The site on this START-like domain-containing protein, from a Bacteroidota bacterium, posed a mixed chemical problem. An antibody had to meet acidic side chains, small polar groups and scattered hydrophobic patches across helices, strands and loops, and compensate for the water it displaced from the polar ones.

The target sequence: MVERVKLDLEFVIKSSPTILFQYLSTPSGLVEWFCDDVNIKGSKSYIFFWDGEENPAELVKKVNGKLVKFKLLNNPAEEYFQFEVTKDELTGDIGLLITDFVDADEVEDMNMIWESQVSDLRHALGLA

The starting antibody Fv: VH: QVQLKESGPGLVAPSQSLSITCTVSGFSLTSKLVNWVRQPPGKGLEWLGMILRKGKEKYNSALKSRLSISKDNSKSQVFLKMNSLHTDDTARYYCARVQGSLLDYWGQGTTLTVSS VL: DIQMTQSPASLSASVGETVTITCRASGNIDEYLAWYQQKQGKSPQLLVYYTDELADGVPSRFSGSGSGTQYSLKINSLQPEDFGSYYCQHNLFWPYTFGGGTKLEIK

Folding the sequences together gives this model.
């Protein structure tokens, strides 16, 4: 049985927190970096698409301007992924905290995948 | 500097097809999306549609059977096509850059008149 | 699809007055609402986003508010350059429909 581990990644994103949150929480924003397409049924039922494959999800928590949490329905019930807008109290830097759950032997691969997606996010924001 | 410029035929007869080109500069179509919006004379704005990074198309529900949106990333161009034109399709057609679902930069628009 | 109902359709006011434009959504748009300003003969420009955030360069006399299905744009101390049309738009999920517009005429 492969152990599942929690992955926490933090990135500095030189953008306004409100604009960043729109990229984390809206269909137009999400399709610019996170997924190829997304459909919503009702207020909480999402379907994310990667390479034509459907990935059903549920929006389980949203704090406007701050945090959005999704549960992939094909994953274990206690797992989720989460995007959070952060602000460094000393520097004022705006950041993105990503939480995910992955197989313990896939941590390095998943780090690289998230780094690639965040690179796409920076390009979409006009940062790189 | 970010710029968008629409170009189209100006005058088209009813039942024919429209093709409008949006040429962009100052950003890449591989990282930013573009929406199409139209405005009939003396009336309000109407969202028409967009094309996603990987080519999925999203349309105004009432017009989707007549619309086609495509792009050529290497030419920095987005295309709007509409068939079976009516005089009601007379409008100024805009393309606009998307930032997070917001339309932060707009072209000047190009006027289409549908008349016999 | 969510429809946006905007009022009034037209409005006349004097320089220095305060005006309010309203926008009602046919369903909850969770504060994903933007306002655009269109001056006569020009393209629209983003004015306010996420209900109450001013776009860069927009004077503080503009303010947005609202929640759920009810939203407003307020212009304090109206100036001559504020003449034109104003449109709300929701951006919760496509299609991203606009309100019908408000034409603001300065006396």
């Amino acid at each position: 049985m492969v152990e599942r581990v929690k992955l926490d990644l933090e990135f500095v994103i030189k953008s306004s927190p409100t604009i960043l949150f729109q990229y984390l929480s809206t269909p137009s924003g999400l399709v610019e970096w996170f997924c190829d397409d997304v459909n919503i049924k009702g207020s909480k039922s999402y379907i994310f698409f990667w390479d034509g494959e459907e990935n059903p999800a549920e929006l389980v928590k949203k704090v406007n301007g701050k945090l959005v949490k999704f549960k992939l329905l094909n994953n274990p019930a206690e797992e989720y992924f989460q995007f959070e807008v952060t602000k460094d109290e000393l520097t004022g830097d705006i950041g993105l905290l990503i939480t995910d759950f992955v197989d313990a032997d896939e941590v390095e691969d998943m780090n690289m995948i998230w780094e690639s997606q965040v690179s796409d996010l920076r390009h979409a924001l006009g940062l790189a | 500097q970010v710029q968008l410029k629409e170009s189209g035929p100006g005058l088209v007869a009813p039942s024919q097809s429209l093709s409008i080109t949006c040429t962009v500069s100052g950003f890449s179509l591989t990282s930013k999306l573009v929406n199409w919006v139209r405005q009939p004379p003396g009336k309000g704005l109407e969202w028409l549609g967009m094309i996603l990074r990987k080519g999925k198309e999203k349309y105004n529900s009432a017009l989707k059977s007549r619309l086609s949106i495509s792009k050529d990333n290497s030419k920095s161009q987005v295309f709007l096509k509409m068939n079976s034109l009516h005089t009601d399709d007379t409008a100024r057609y805009y393309c606009a850059r998307v930032q997070g679902s917001l339309l932060d930069y707009w072209g000047q628009g190009t006027t289409l008149t549908v008349s016999s | 699809d969510i429809q946006m109902t905007q009022s009034p359709a037209s409005l006349s006011a004097s320089v220095g007055e305060t005006v309010t434009i309203t926008c009602r959504a046919s369903g909850n748009i969770d504060e994903y609402l933007a306002w655009y300003q269109q001056k006569q003969g020009k393209s629209p420009q983003l004015l306010v986003y996420y209900t109450d955030e001013l776009a860069d360069g927009v004077p503080s006399r503009f303010s947005g508010s609202g929640s759920g299905t009810q939203y407003s744009l307020k212009i304090n101390s109206l100036q001559p350059e504020d003449f034109g049309s104003y449109y709300c738009q929701h951006n919760l999920f496509w299609p991203y429909t606009f309100g019908g517009g408000t034409k603001l005429e300065i006396k």

Every structure and binding outcome here was a computer prediction, and none was measured. Numbering runs sequentially along each chain. Antibody residues are marked VH or VL, and unmarked residues belong to the target. Each step was compared with the parent, the best design up to that point.

The first step changed VH Lys56 to Asn and VL Trp94 to Gly. The lysine had rested against Asp37, and the tryptophan against Pro27 and Val38. Taken together, the substitutions tended to leave predicted binding alone, and the parent was kept. The asparagine added a hydrogen bond to Asp37, while the glycine made no lasting contact. Gains and losses may have cancelled, though neither substitution was tested alone.

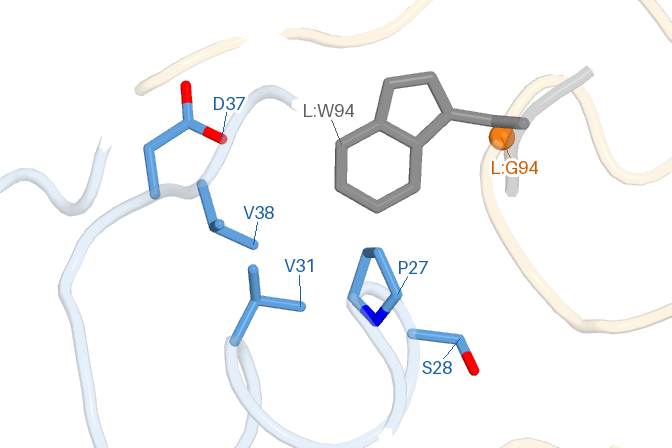
VL Trp94 to Gly, with the old side chain in gray, the new residue in orange, and target Pro27, Ser28, Val31, Asp37 and Val38 in blue. These views use one predicted model apiece and draw its polar contacts as dashes; the description keeps to bonds found in a majority of the models.

Next came VH Ser31 to Asp and VH Gly100 to Ala. The serine had touched His123, and the glycine backbone had hydrogen-bonded to Tyr23. With both substitutions, the complex was predicted to form more readily, and this became the parent. The aspartate stayed against His123, while the alanine kept the backbone bond and added packing against Gln22 and Tyr23. Its methyl group may have filled a small gap or steadied the loop, but the credit belonged to the pair.

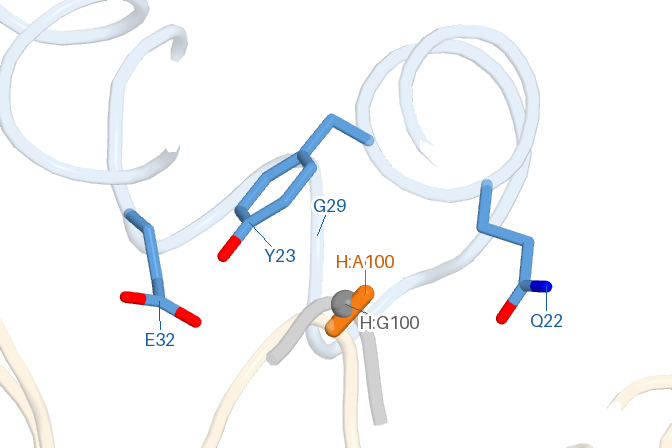
VH Gly100 to Ala beside target Gln22, Tyr23, Gly29 and Glu32.

The third step changed VL Tyr96, which had hydrogen-bonded to Ser28, to Leu. Computed against the parent, the outcome was positive for binding, and the leucine was carried forward. It had no steady contact of its own, but VH Ser101 now bonded to Ser28, VL Phe93 reached Asn39, and VL Trp94 reached Val31. Removing the ring probably let these neighbors settle against the target.

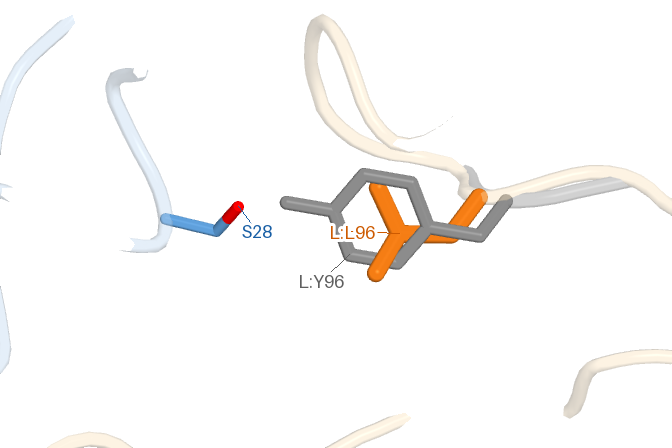
VL Tyr96 to Leu near target Ser28.

VH Ser101, hydrogen-bonded to Ser28 and the backbone of Gly29, was then changed to Ile. The call was that predicted binding went down, so the serine stayed. Isoleucine lay against Gln22, Thr26 and Ser28 but made neither bond. A branched hydrocarbon was probably too bulky for this polar spot.

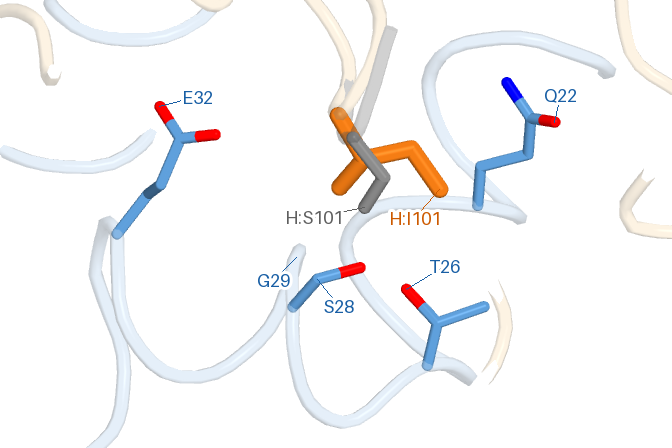
VH Ser101 to Ile among target Gln22, Thr26, Ser28, Gly29 and Glu32.

The fifth step paired VH Lys56 to Tyr with VH Gln99 to Glu. The lysine had lain against Asp37, while the glutamine had only grazed Tyr23, Ala124 and Leu125. When the pair was modeled, the complex was greatly destabilized, and both were dropped. No reliable pose emerged, so contacts could not explain the result. Making the antibody more negative near an acidic surface was one possible cause.

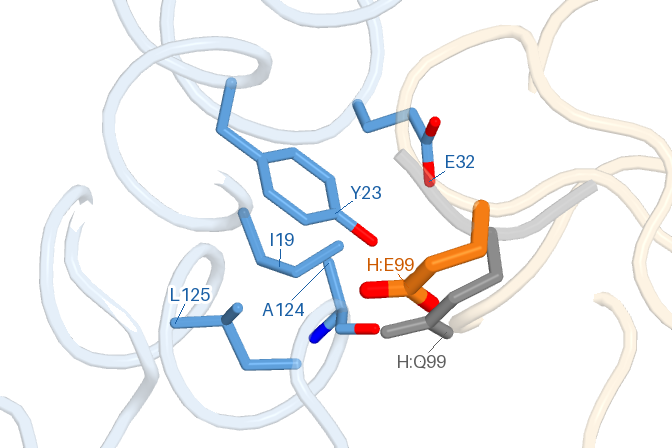
VH Gln99 to Glu, laid onto the parent's pose, with target Ile19, Tyr23, Glu32, Ala124 and Leu125.

The sixth step took VH Asp31, which sat against His123, to Gln. This substitution tended to leave computed binding where it was, and the aspartate remained. Glutamine touched the same histidine, suggesting that the contact did not depend on a negative charge.

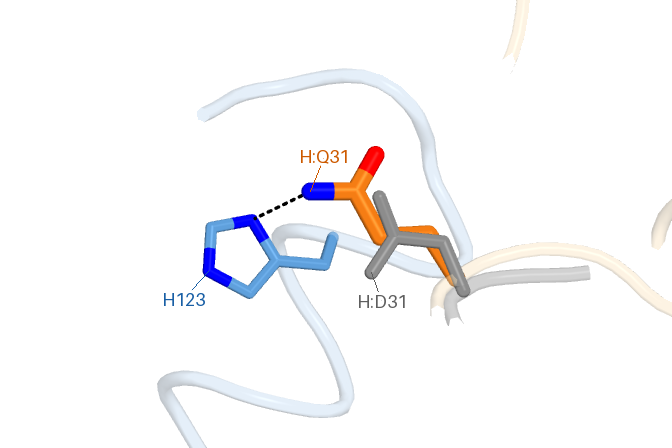
VH Asp31 to Gln beside target His123.

VH Asp31 to His was then combined with VH Leu52 to Trp. The aspartate had contacted His123, and the leucine had spanned Val31 and Asp37. With these changes, the complex was expected to form far less readily, and the parent stood. The histidine still met His123, but the tryptophan held only Val31. Elsewhere, VH Lys54 lost its packing against Asp36, VL Glu53 its bond to Thr18, and VL Trp94 its contact with Pro27. The large indole may have shifted the whole interface, although the histidine could have contributed.

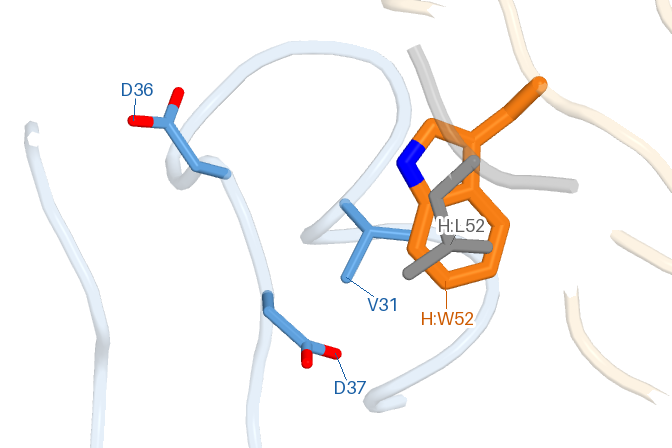
VH Leu52 to Trp near target Val31, Asp36 and Asp37.

The eighth step changed VH Arg53 to Ser. The arginine had stretched along Glu32 and Trp33 and formed a salt bridge with Asp120. Against the parent, the computed outcome was negative for binding, and the arginine was retained. Serine merely brushed Val31, apparently lacking both the reach and the charge to do the same job.

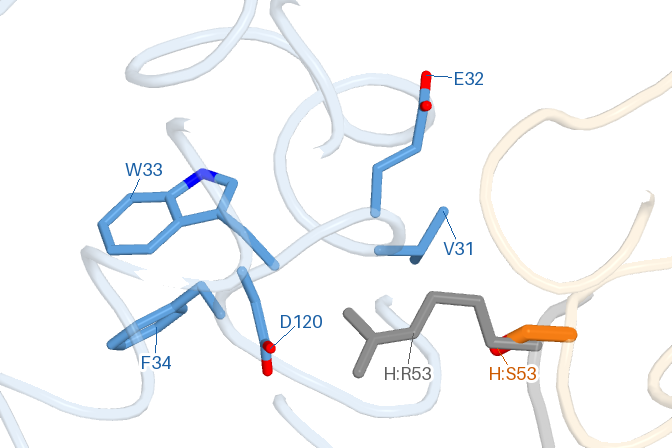
VH Arg53 to Ser with target Val31, Glu32, Trp33, Phe34 and Asp120.

VL Asp30, which had formed a salt bridge with Lys62, was next changed to Tyr. Here the prediction put binding sharply down, and the substitution was discarded. The tyrosine only skimmed Ser43 and Lys62. VL Glu31 gained a bond to Asn64, but packing was lost between VL Tyr32 and Lys62 and between VH Arg53 and Glu32. A neutral ring seemed a poor replacement for the charge pair.

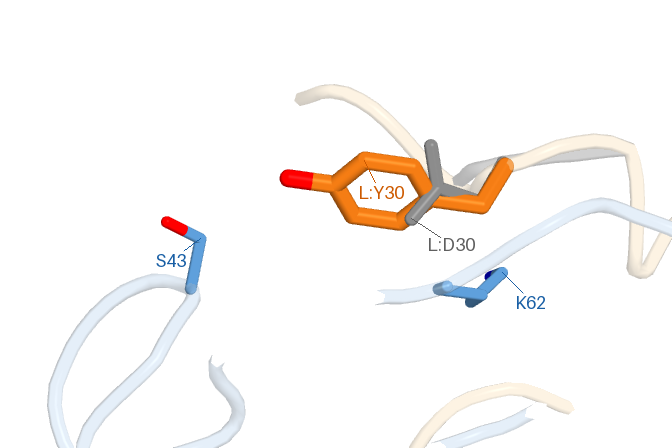
VL Asp30 to Tyr near target Ser43 and Lys62.

The tenth step joined VH Leu52 to Lys with VL Phe93 to Val. The leucine had touched Val31 and Asp37, and the phenylalanine had covered Pro27, Asn39 and Ile40. When these were modeled, the complex was destabilized, so neither was kept. The lysine retained Val31 and bonded to the backbone of Asp36, while the valine reached only Pro27. Nearby, VH Lys54 traded its salt bridge with Asp36 for one with Asp120. Either the rearranged charges or the reduced packing could have been responsible.

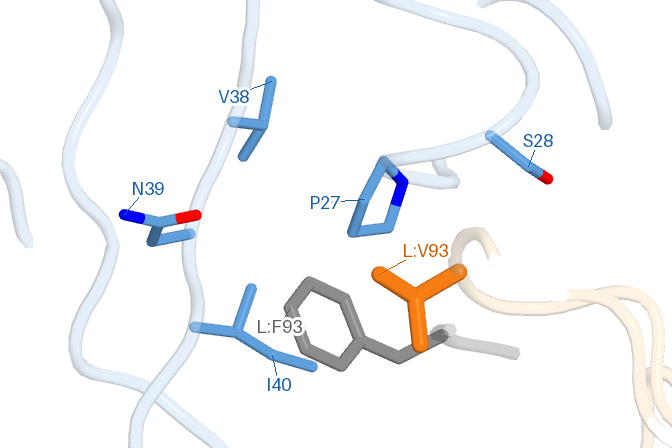
VL Phe93 to Val with target Pro27, Ser28, Val38, Asn39 and Ile40.

Then came VL Tyr32 to Arg. The tyrosine had nestled against Gln22, Thr26 and Lys62, with hydrogen bonds to Ser25 and Lys62. This substitution tended to worsen predicted binding and was set aside. Arginine bonded to Ser25 and Asn64 and still touched Thr26, but it placed a positive charge close to Lys62, which likely repelled it.

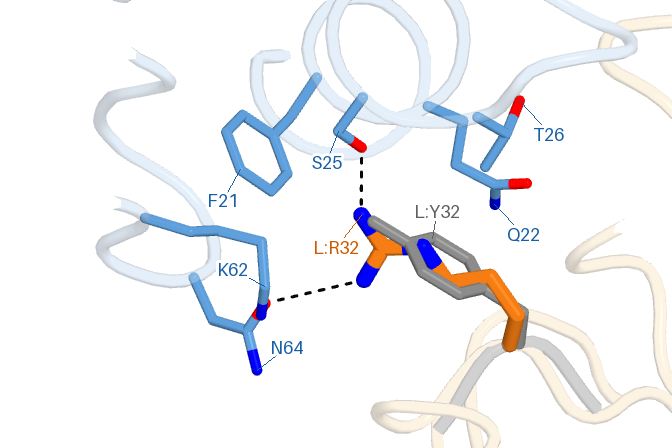
VL Tyr32 to Arg among target Phe21, Gln22, Ser25, Thr26, Lys62 and Asn64.

The twelfth step changed VH Ala100 to Phe and VH Ser101 to Gln. In the parent, the alanine touched Ile19 and Tyr23, with a backbone bond to the latter, and the serine bonded to Ser28 and Gly29. With both replaced, the complex was predicted to form much less readily, and the pair was dropped. The phenylalanine added Leu125, and the glutamine bonded to Tyr23, Ser28 and Glu32. However, VH Lys32 lost its bond to the Ala124 backbone, and VH Arg53 lost its Glu32 packing and Asp120 salt bridge. The extra bulk may have made local contacts while prying away neighboring loops.

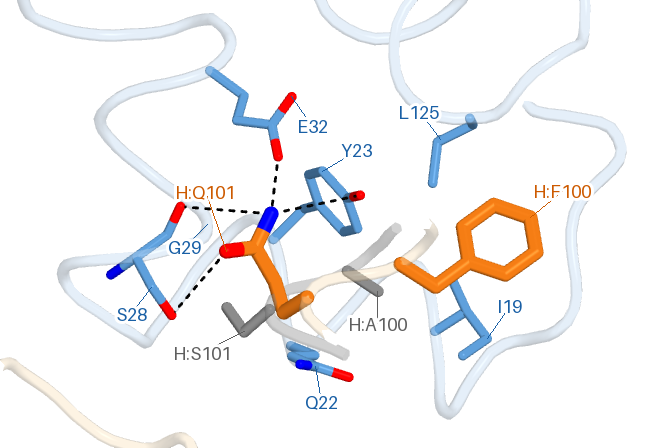
VH Ala100 to Phe and VH Ser101 to Gln with target Ile19, Gln22, Tyr23, Ser28, Gly29, Glu32 and Leu125.

VH Ser101, still bonded to Ser28 and the Gly29 backbone, was next changed to Gly. The computed comparison came out positive for binding, giving a new parent. Glycine made only glancing contact with Ser28 and Glu32, yet VH Gln99 now reached Ile19, VH Ala100 reached Gln22, and VL Tyr50 reached Phe21. Hydrogen bonds to Tyr23 and Thr18 were lost. Alongside the isoleucine and glutamine results, this suggested that small size mattered more here than side-chain hydrogen bonds.

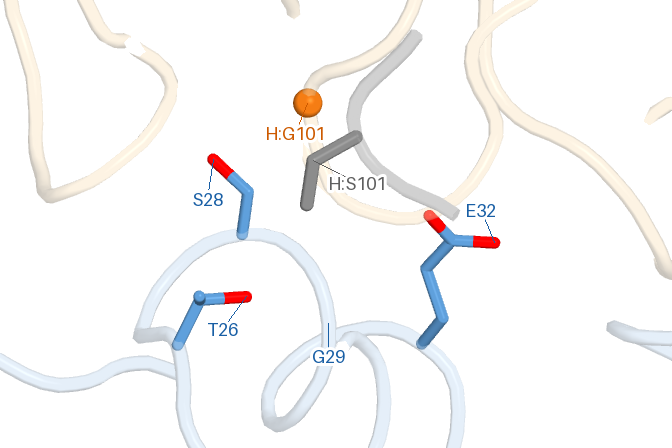
VH Ser101 to Gly near target Thr26, Ser28, Gly29 and Glu32.

The fourteenth step combined VL Leu92 to Ala with VL Phe93 to Asp. The leucine had scarcely met Thr26 and Pro27, while the phenylalanine had leaned on Pro27 and Ile40. The call for this pair was that predicted binding went up, and both were kept. The alanine grazed Pro27 and Ile40, the aspartate rested against Ile40, and VL Trp94 exchanged its packing against Val38 for a hydrogen bond to that residue's backbone. The smaller residues may have let the loop reseat, but the contacts did not clearly explain the gain.

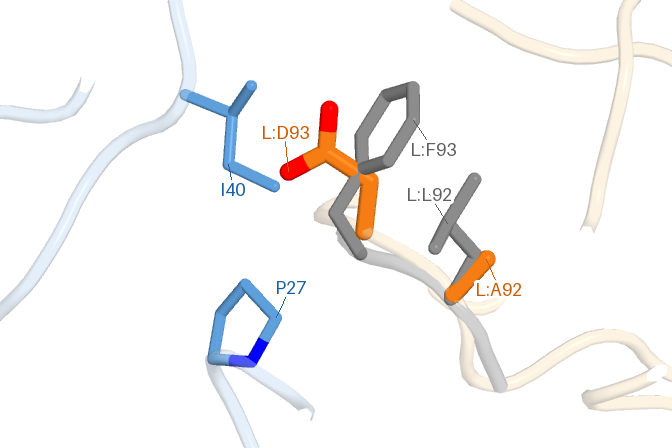
VL Leu92 to Ala and VL Phe93 to Asp beside target Pro27 and Ile40.

That design was the best overall, with a confidently modeled interface and far better predicted binding than the start. It carried VH Asp31, VH Ala100, VH Gly101, VL Ala92, VL Asp93 and VL Leu96.

Its sequence: VH: QVQLKESGPGLVAPSQSLSITCTVSGFSLTDKLVNWVRQPPGKGLEWLGMILRKGKEKYNSALKSRLSISKDNSKSQVFLKMNSLHTDDTARYYCARVQAGLLDYWGQGTTLTVSS VL: DIQMTQSPASLSASVGETVTITCRASGNIDEYLAWYQQKQGKSPQLLVYYTDELADGVPSRFSGSGSGTQYSLKINSLQPEDFGSYYCQHNADWPLTFGGGTKLEIK

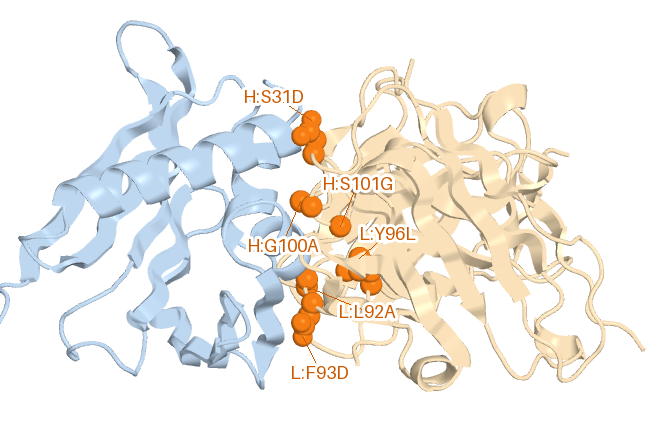
The final complex, with the target in pale blue, the antibody in pale orange, and side chains that differ from the start as orange spheres.

For this target, the predictions favored matched charges: a long, basic VH Arg53 reaching Asp120, and an acidic VL Asp30 facing Lys62, supported by the neutral, hydrogen-bonding ring of VL Tyr32. VH Lys54 and VH Lys58 paired with Asp36 and Asp37, and VL Tyr49 and VL Tyr50 covered the helix around Thr18, though none of these four was varied. A medium-sized hydrophobic side chain appeared to suit VH position 52, whose replacements were tested only in pairs.

Around Tyr23, Pro27 and Ser28, the predictions favored modest size: alanine and glycine at VH positions 100 and 101, leucine over tyrosine at VL position 96, and the smaller alanine and aspartate together at VL positions 92 and 93. They disfavored removing the salt bridges to Asp120 or Lys62, placing a positive charge beside Lys62, and adding bulk at VH positions 100 and 101, even when it brought new contacts.